# Shaping a minibinder for the ASHR3 SET domain

The target is the SET domain of ASHR3, a histone-lysine N-methyltransferase from Arabidopsis thaliana. The site spans several strands, neighboring loops and a short helical stretch, mixing hydrophobic and charged side chains.

Target sequence: KKIKIVKTEHCGWGVEAAESINKEDFIVEYIGEVISDAQCEQRLWDMKHKGMKDFYMCEIQKDFTIDATFKGNASRFLNHSCNPNCVLEKWQVEGETRVGVFAARQIEAGEPLTYDYR

The binder has 70 residues, with an N-terminal loop and two helices.

Starting sequence: QPNDPEFYTEEDYELEDEHIELQAEMFKLLGQAKATTDKKEKRRLKRRAKILARMADQVFEEFMENINAR

The predicted pose of the binder on its target:
């Protein structure tokens, strides 16, 4: 078990390292629905109109956003930091572009896992 | 609700852990293949990574089927 989902003191959810993770090691895939910029804008408007507070969208490049709000995995709970210990990288796996979350440095067990949303 | 961690059962988390482990090994093999100059070994490593990728996809599909059945 490499990661675990935890409740933060700020009433939100986060992800912690369950064991030490070496620099450049794979942590988890950022899985979700691949949507266009137009779909992303419409979904954000719709979700705000419905009173939803938590949006799990990650813009990878123009017209390539991964929306983990409804379909996804533990990656949706990764929080932002301006000094992150994780980085997102694009990989070609069997002709598909997939996005993996990798350790930007050595990470110790119990450390919150974060990446820079921008 | 899928964005609430308490929505998920222990079985769901076990499937997610298995998925992560398979992907971790897949990426390890792809990294080794990138570093290898022997064409036969590079091909062997990529083939093993492909098998792991397909196994990981099957585990994730089971996870999503369980979620969608609720």

All structures and outcomes here come from computation, and none from experiment. Each candidate makes one replacement in the template, the best binder so far, and is compared with it.

## 1. P5E

What happens when P5E puts glutamate in the binder's opening loop? Predicted affinity decreases. Pro5 rests against the target's Ile5, Trp13 and Phe77, whereas the candidate cannot be placed reliably. A charge probably suits this hydrophobic patch poorly.

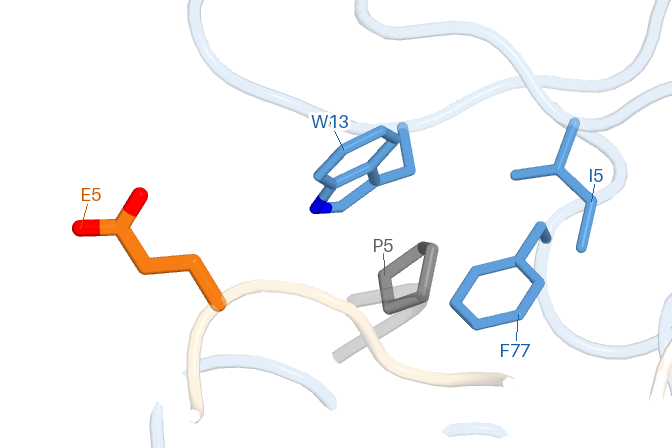
P5E laid onto the earlier pose, with the old side chain gray, the new one orange, and target Ile5, Trp13 and Phe77 blue. These views use one predicted model apiece and draw its polar contacts as dashes; the text goes by what most predictions agree on, which may be fewer bonds.

## 2. H19W

How does a larger ring, H19W, fare in the first helix? It comes out behind in the prediction. His19 only grazes target Ile31, and tryptophan yields no dependable pose. Crowding is one possible cause.

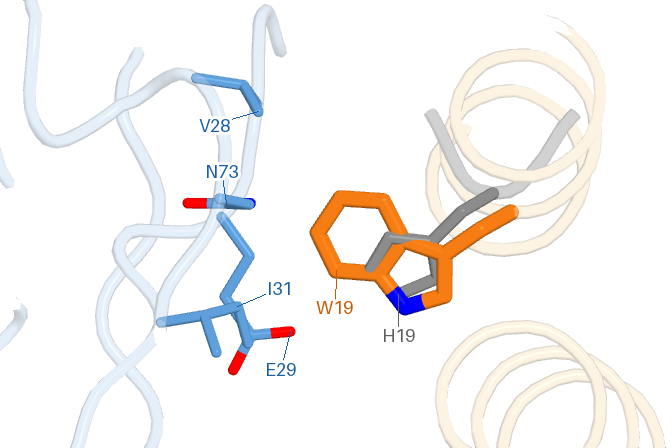
H19W beside target Val28, Glu29, Ile31 and Asn73.

## 3. A24Q

And A24Q, farther along that helix? The replacement is computed to be unfavorable. Ala24 lies against target Phe26, while glutamine leaves the binding arrangement uncertain. A spot that fits a methyl group may lack room for a long polar chain.

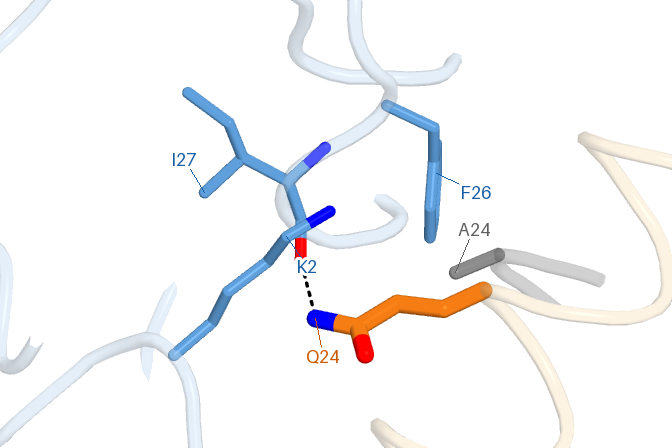
A24Q near target Lys2, Phe26 and Ile27.

## 4. F60H

What does F60H do in the second helix? Predicted affinity increases greatly, and this candidate becomes the template. Both rings lean on target Ile31, while binder Met26 and Lys50 lose contact with target Val93 and Glu94, respectively. These changes do not explain the gain, though a smaller ring capable of hydrogen bonding may better suit the nearby target loop.

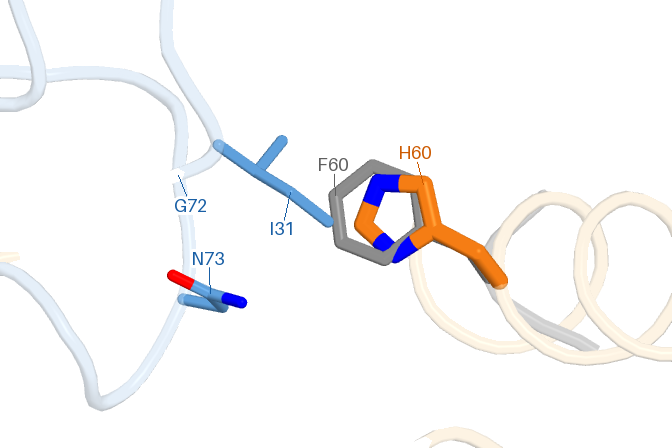
F60H with target Ile31, Gly72 and Asn73.

## 5. I20Q

What if I20Q makes the first helix more polar? The candidate falls far behind in the prediction. Ile20 nestles against the target's Ile3 and Val28, and no trustworthy pose emerges with glutamine. An amide is probably a poor partner for these hydrocarbon side chains.

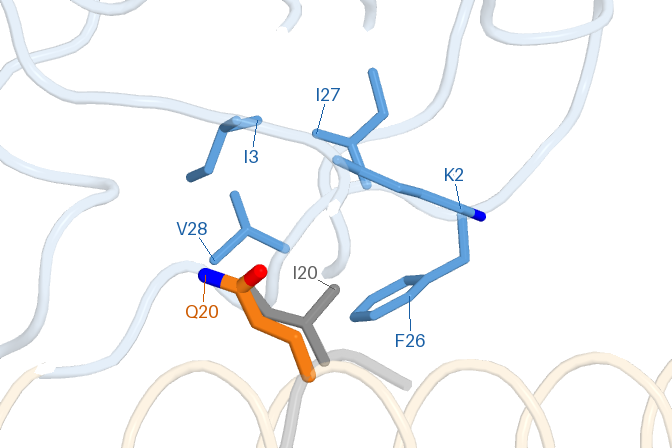
I20Q among target Lys2, Ile3, Phe26, Ile27 and Val28.

## 6. D17E

Does one extra methylene, D17E, matter in the same helix? Predicted affinity decreases sharply. Asp17 hardly reaches target Lys1, whereas Glu17 lies against it and hydrogen bonds to its backbone. The added contacts leave the loss unexplained.

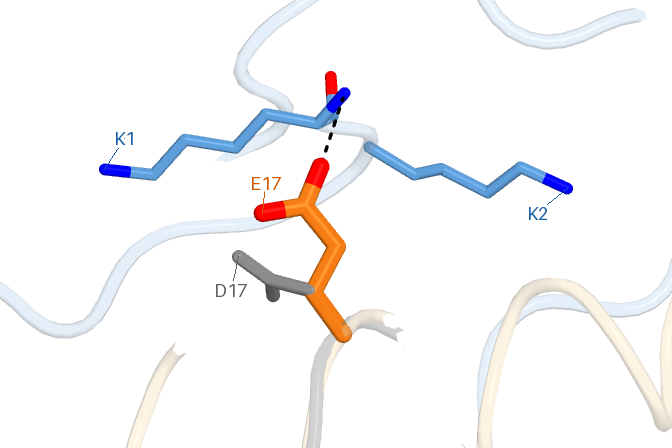
D17E beside target Lys1 and Lys2.

## 7. D4L

What follows when D4L removes a charge from the opening loop? It is computed to be favorable and joins F60H in the template. Asp4 merely brushes target Phe77, as Leu4 does target Arg76, but the pose shifts. Binder Gln1 now hydrogen bonds to the target backbone at Thr69, and binder Asn3 does so at Phe70 and Gly72.

In exchange, binder Pro2, Asn3 and Tyr13 release target Arg76, Tyr56 and Ile5, respectively. The benefit plausibly comes from reseating the loop.

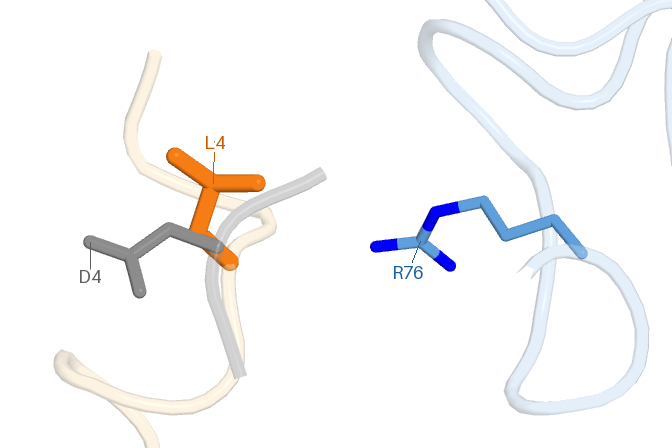
D4L near target Arg76.

## 8. P5A

How does a small nonpolar replacement, P5A, fare in that loop? It comes out far behind in the prediction. Ala5 keeps proline's target partners, Ile5, Trp13 and Phe77, but the pose moves. Binder Asn3 and Leu4 find new packing, while the hydrogen bonds to target Thr69, Phe70 and Gly72 disappear. Together with P5E, this suggests that proline's rigid ring organizes the loop.

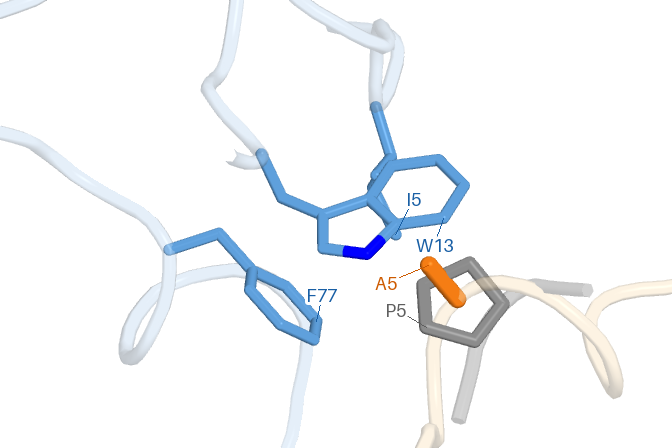
P5A against target Ile5, Trp13 and Phe77.

## 9. H60P

What about proline in the second helix, through H60P? It is computed to be strongly unfavorable. In this template, His60 contacts target Ile31 and Asn73 and hydrogen bonds to the backbone of target Lys71. Proline gives no reliable pose, presumably because it cannot donate that bond and strains the helix.

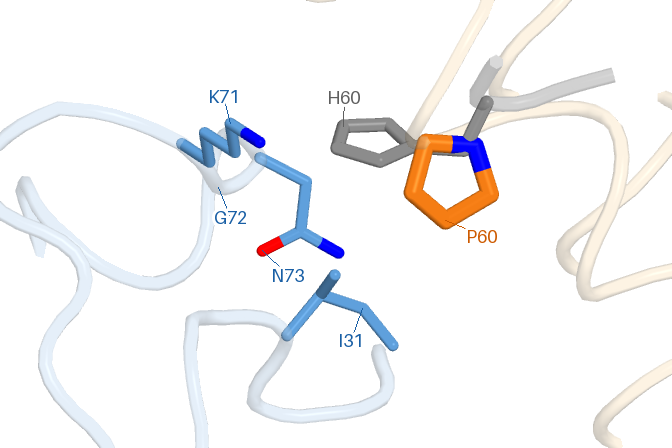
H60P with target Ile31, Lys71, Gly72 and Asn73.

## 10. M26I

Is one hydrophobic residue like another when M26I alters the first helix? Predicted affinity decreases steeply. Met26 lies along target Arg98, whereas Ile26 meets target Trp91. Binder Gln23 also loses its bond to the backbone of target Glu29, and binder Phe27 leaves that residue. Methionine's flexible, unbranched chain may fit better here.

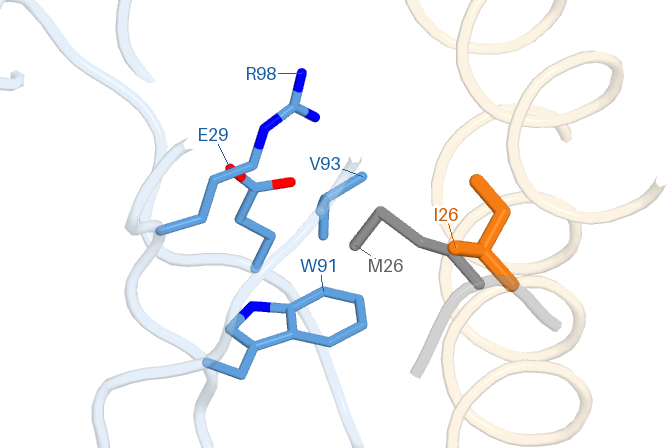
M26I among target Glu29, Trp91, Val93 and Arg98.

## 11. Q23Y

What does an aromatic ring, Q23Y, bring to the middle of that helix? The prediction puts it far behind. Tyr23 retains glutamine's contacts with target Phe26 and Glu29 but lacks the hydrogen bond to the latter's backbone. Binder Ala24 and Met26 lose their packing too, suggesting that the ring pushes its neighbors off the surface.

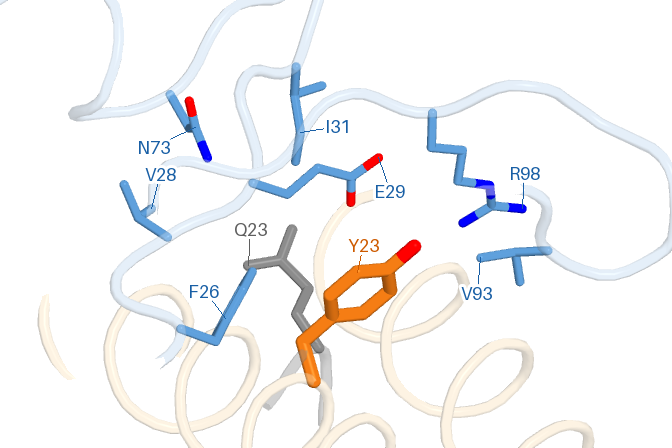
Q23Y with target residues including Phe26, Glu29 and Arg98.

## 12. Q1R

Does a positive side chain at the binder's tip, Q1R, make a difference? Predicted affinity stays about the same, and the template is retained. Gln1 hydrogen bonds to the backbone of target Thr69, while Arg1 finds no lasting partner. That bond appears dispensable.

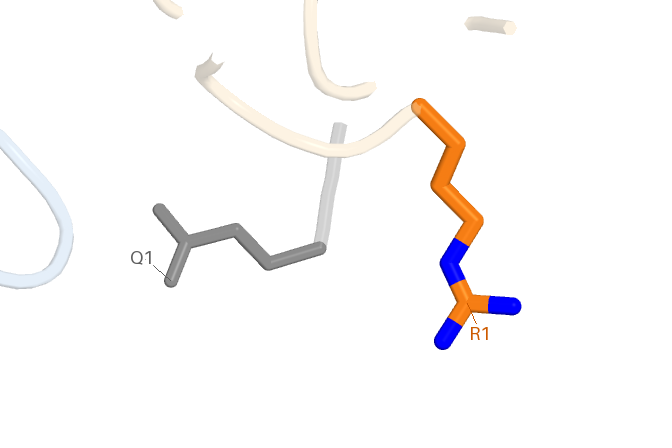
Q1R, with the old binder laid onto the new pose and no target residue close enough to draw.

## 13. E16Y

What comes of trading an acid for a ring with E16Y, in the first helix? The prediction is essentially level, so glutamate stays. Glu16 hydrogen bonds to the backbone of target Ala74, whereas Tyr16 rests on target Ile5 and Ala74. The new packing may offset lost hydrogen bonds, including those to target Thr69, Phe70 and Arg76.

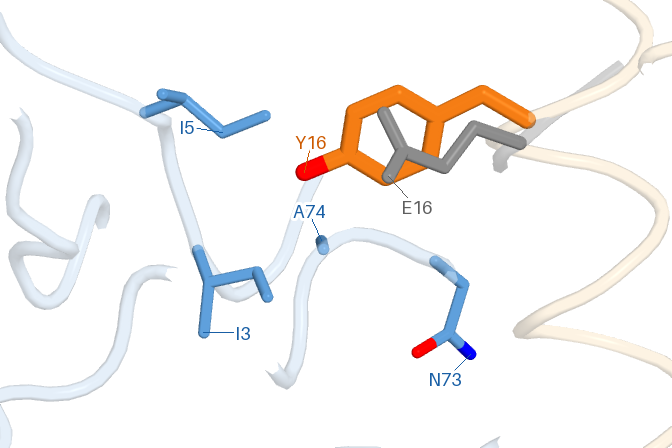
E16Y beside target Ile3, Ile5, Asn73 and Ala74.

## 14. Y13Q

And removing a ring one turn earlier, with Y13Q? This is computed to be highly unfavorable. Neither side chain touches the target consistently, so direct contacts offer no explanation. Binder Gln23 does lose its packing and backbone bond at target Glu29, hinting that Tyr13 supports the binder's shape.

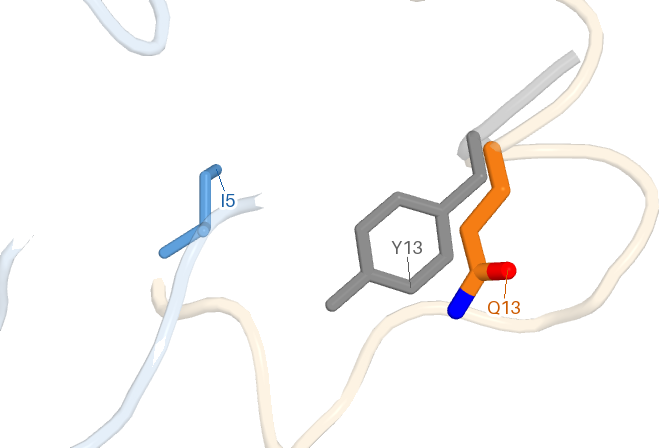
Y13Q near target Ile5.

## 15. Q1L

How does the binder's tip respond to Q1L? Predicted affinity decreases greatly. Leu1 loses the bond to target Thr69 and has no stable contact, but the same holds for the tolerated arginine. The cause may be indirect, since binder Met26 and Phe27 also part from target Arg98 and Glu29, respectively.

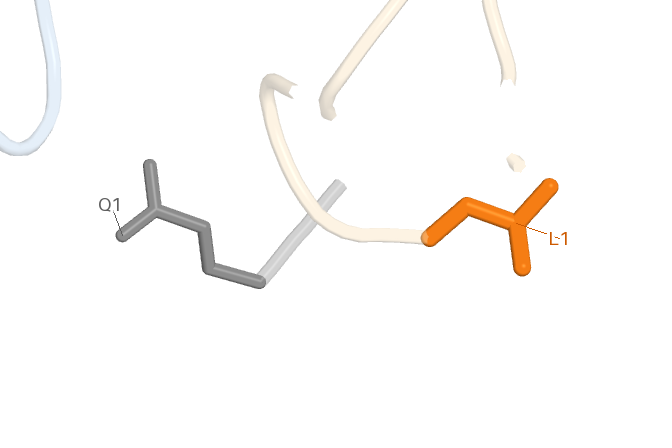
Q1L, with the old binder laid onto the new pose and no target residue within drawing range.

## 16. Q23S

What happens when Q23S shortens a side chain in the first helix? The candidate comes out ahead in the prediction and becomes the template. Ser23 still touches target Phe26, and it hydrogen bonds to the side chain of target Glu29, where glutamine uses the backbone.

Binder His19 now meets target Glu29, binder Ala53 meets target Arg98, and binder Lys50 forms a salt bridge with target Glu96, although the bond to target Thr69 goes. Set beside Q23Y, this suggests that a small polar residue lets both helices settle closer.

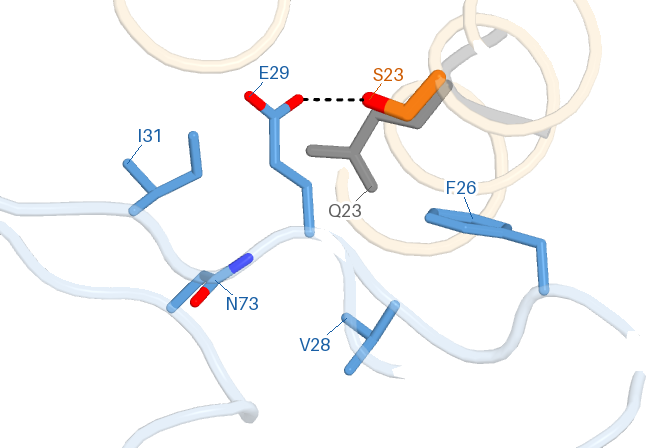
Q23S among target Phe26, Val28, Glu29, Ile31 and Asn73.

## 17. E16M

What does a flexible nonpolar chain, E16M, do in that helix? Predicted affinity hardly changes, and the template stands. Glu16 here only skims target Ile5, Asn73 and Ala74. Met16 settles on that alanine and binder Asp17 gains a salt bridge to target Lys1, with no evident net benefit.

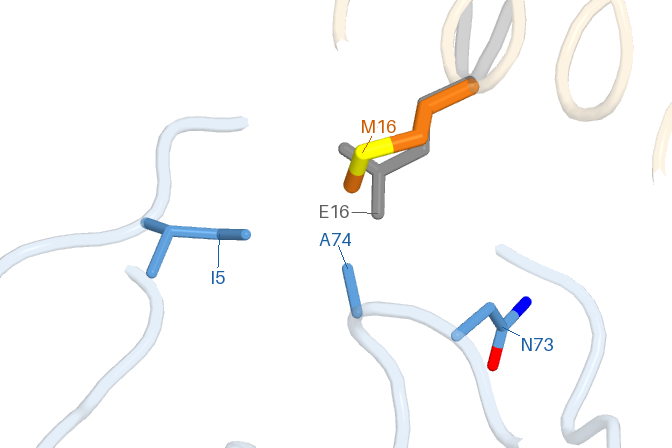
E16M near target Ile5, Asn73 and Ala74.

## What the target wants

The best design carries D4L/Q23S/F60H. It comes out far ahead of the start in the prediction, with a confidently modelled interface.

Final sequence: QPNLPEFYTEEDYELEDEHIELSAEMFKLLGQAKATTDKKEKRRLKRRAKILARMADQVHEEFMENINAR

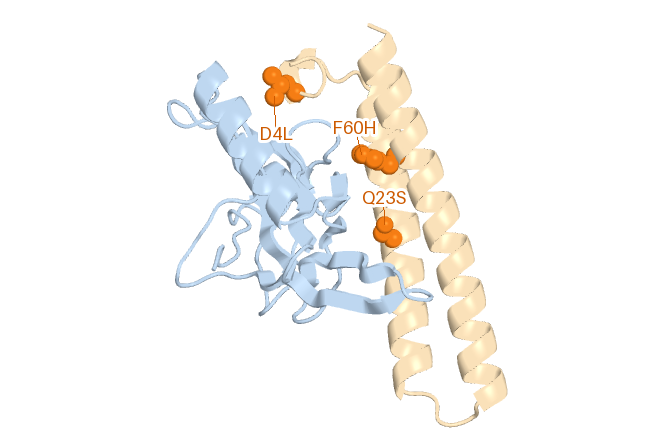
The final complex, with the target pale blue, the binder pale orange and the D4L/Q23S/F60H side chains as orange spheres.

The predictions favor hydrophobic anchors: binder Pro5 on target Ile5, Trp13 and Phe77, binder Ile20 on target Ile3 and Val28, and the small binder Ala24 on target Phe26. Binder Phe27 and Leu30 cover the area around target Trp91, and binder Asp57 pairs with target Arg98, though no candidate tests these positions.

Around those anchors, the favored binder has a small hydrogen-bonding serine at 23, a flexible methionine at 26 and a polar histidine ring at 60. Leu4 and Tyr13 seem to help indirectly, while position 16 accepts acidic, aromatic or flexible nonpolar side chains.

The predictions argue against added bulk at binder positions 19, 23 and 24, a polar residue at 20, branching at 26, a longer acid at 17 and leucine at 1. They favor keeping proline at 5 in the loop and avoiding it at 60 in the helix.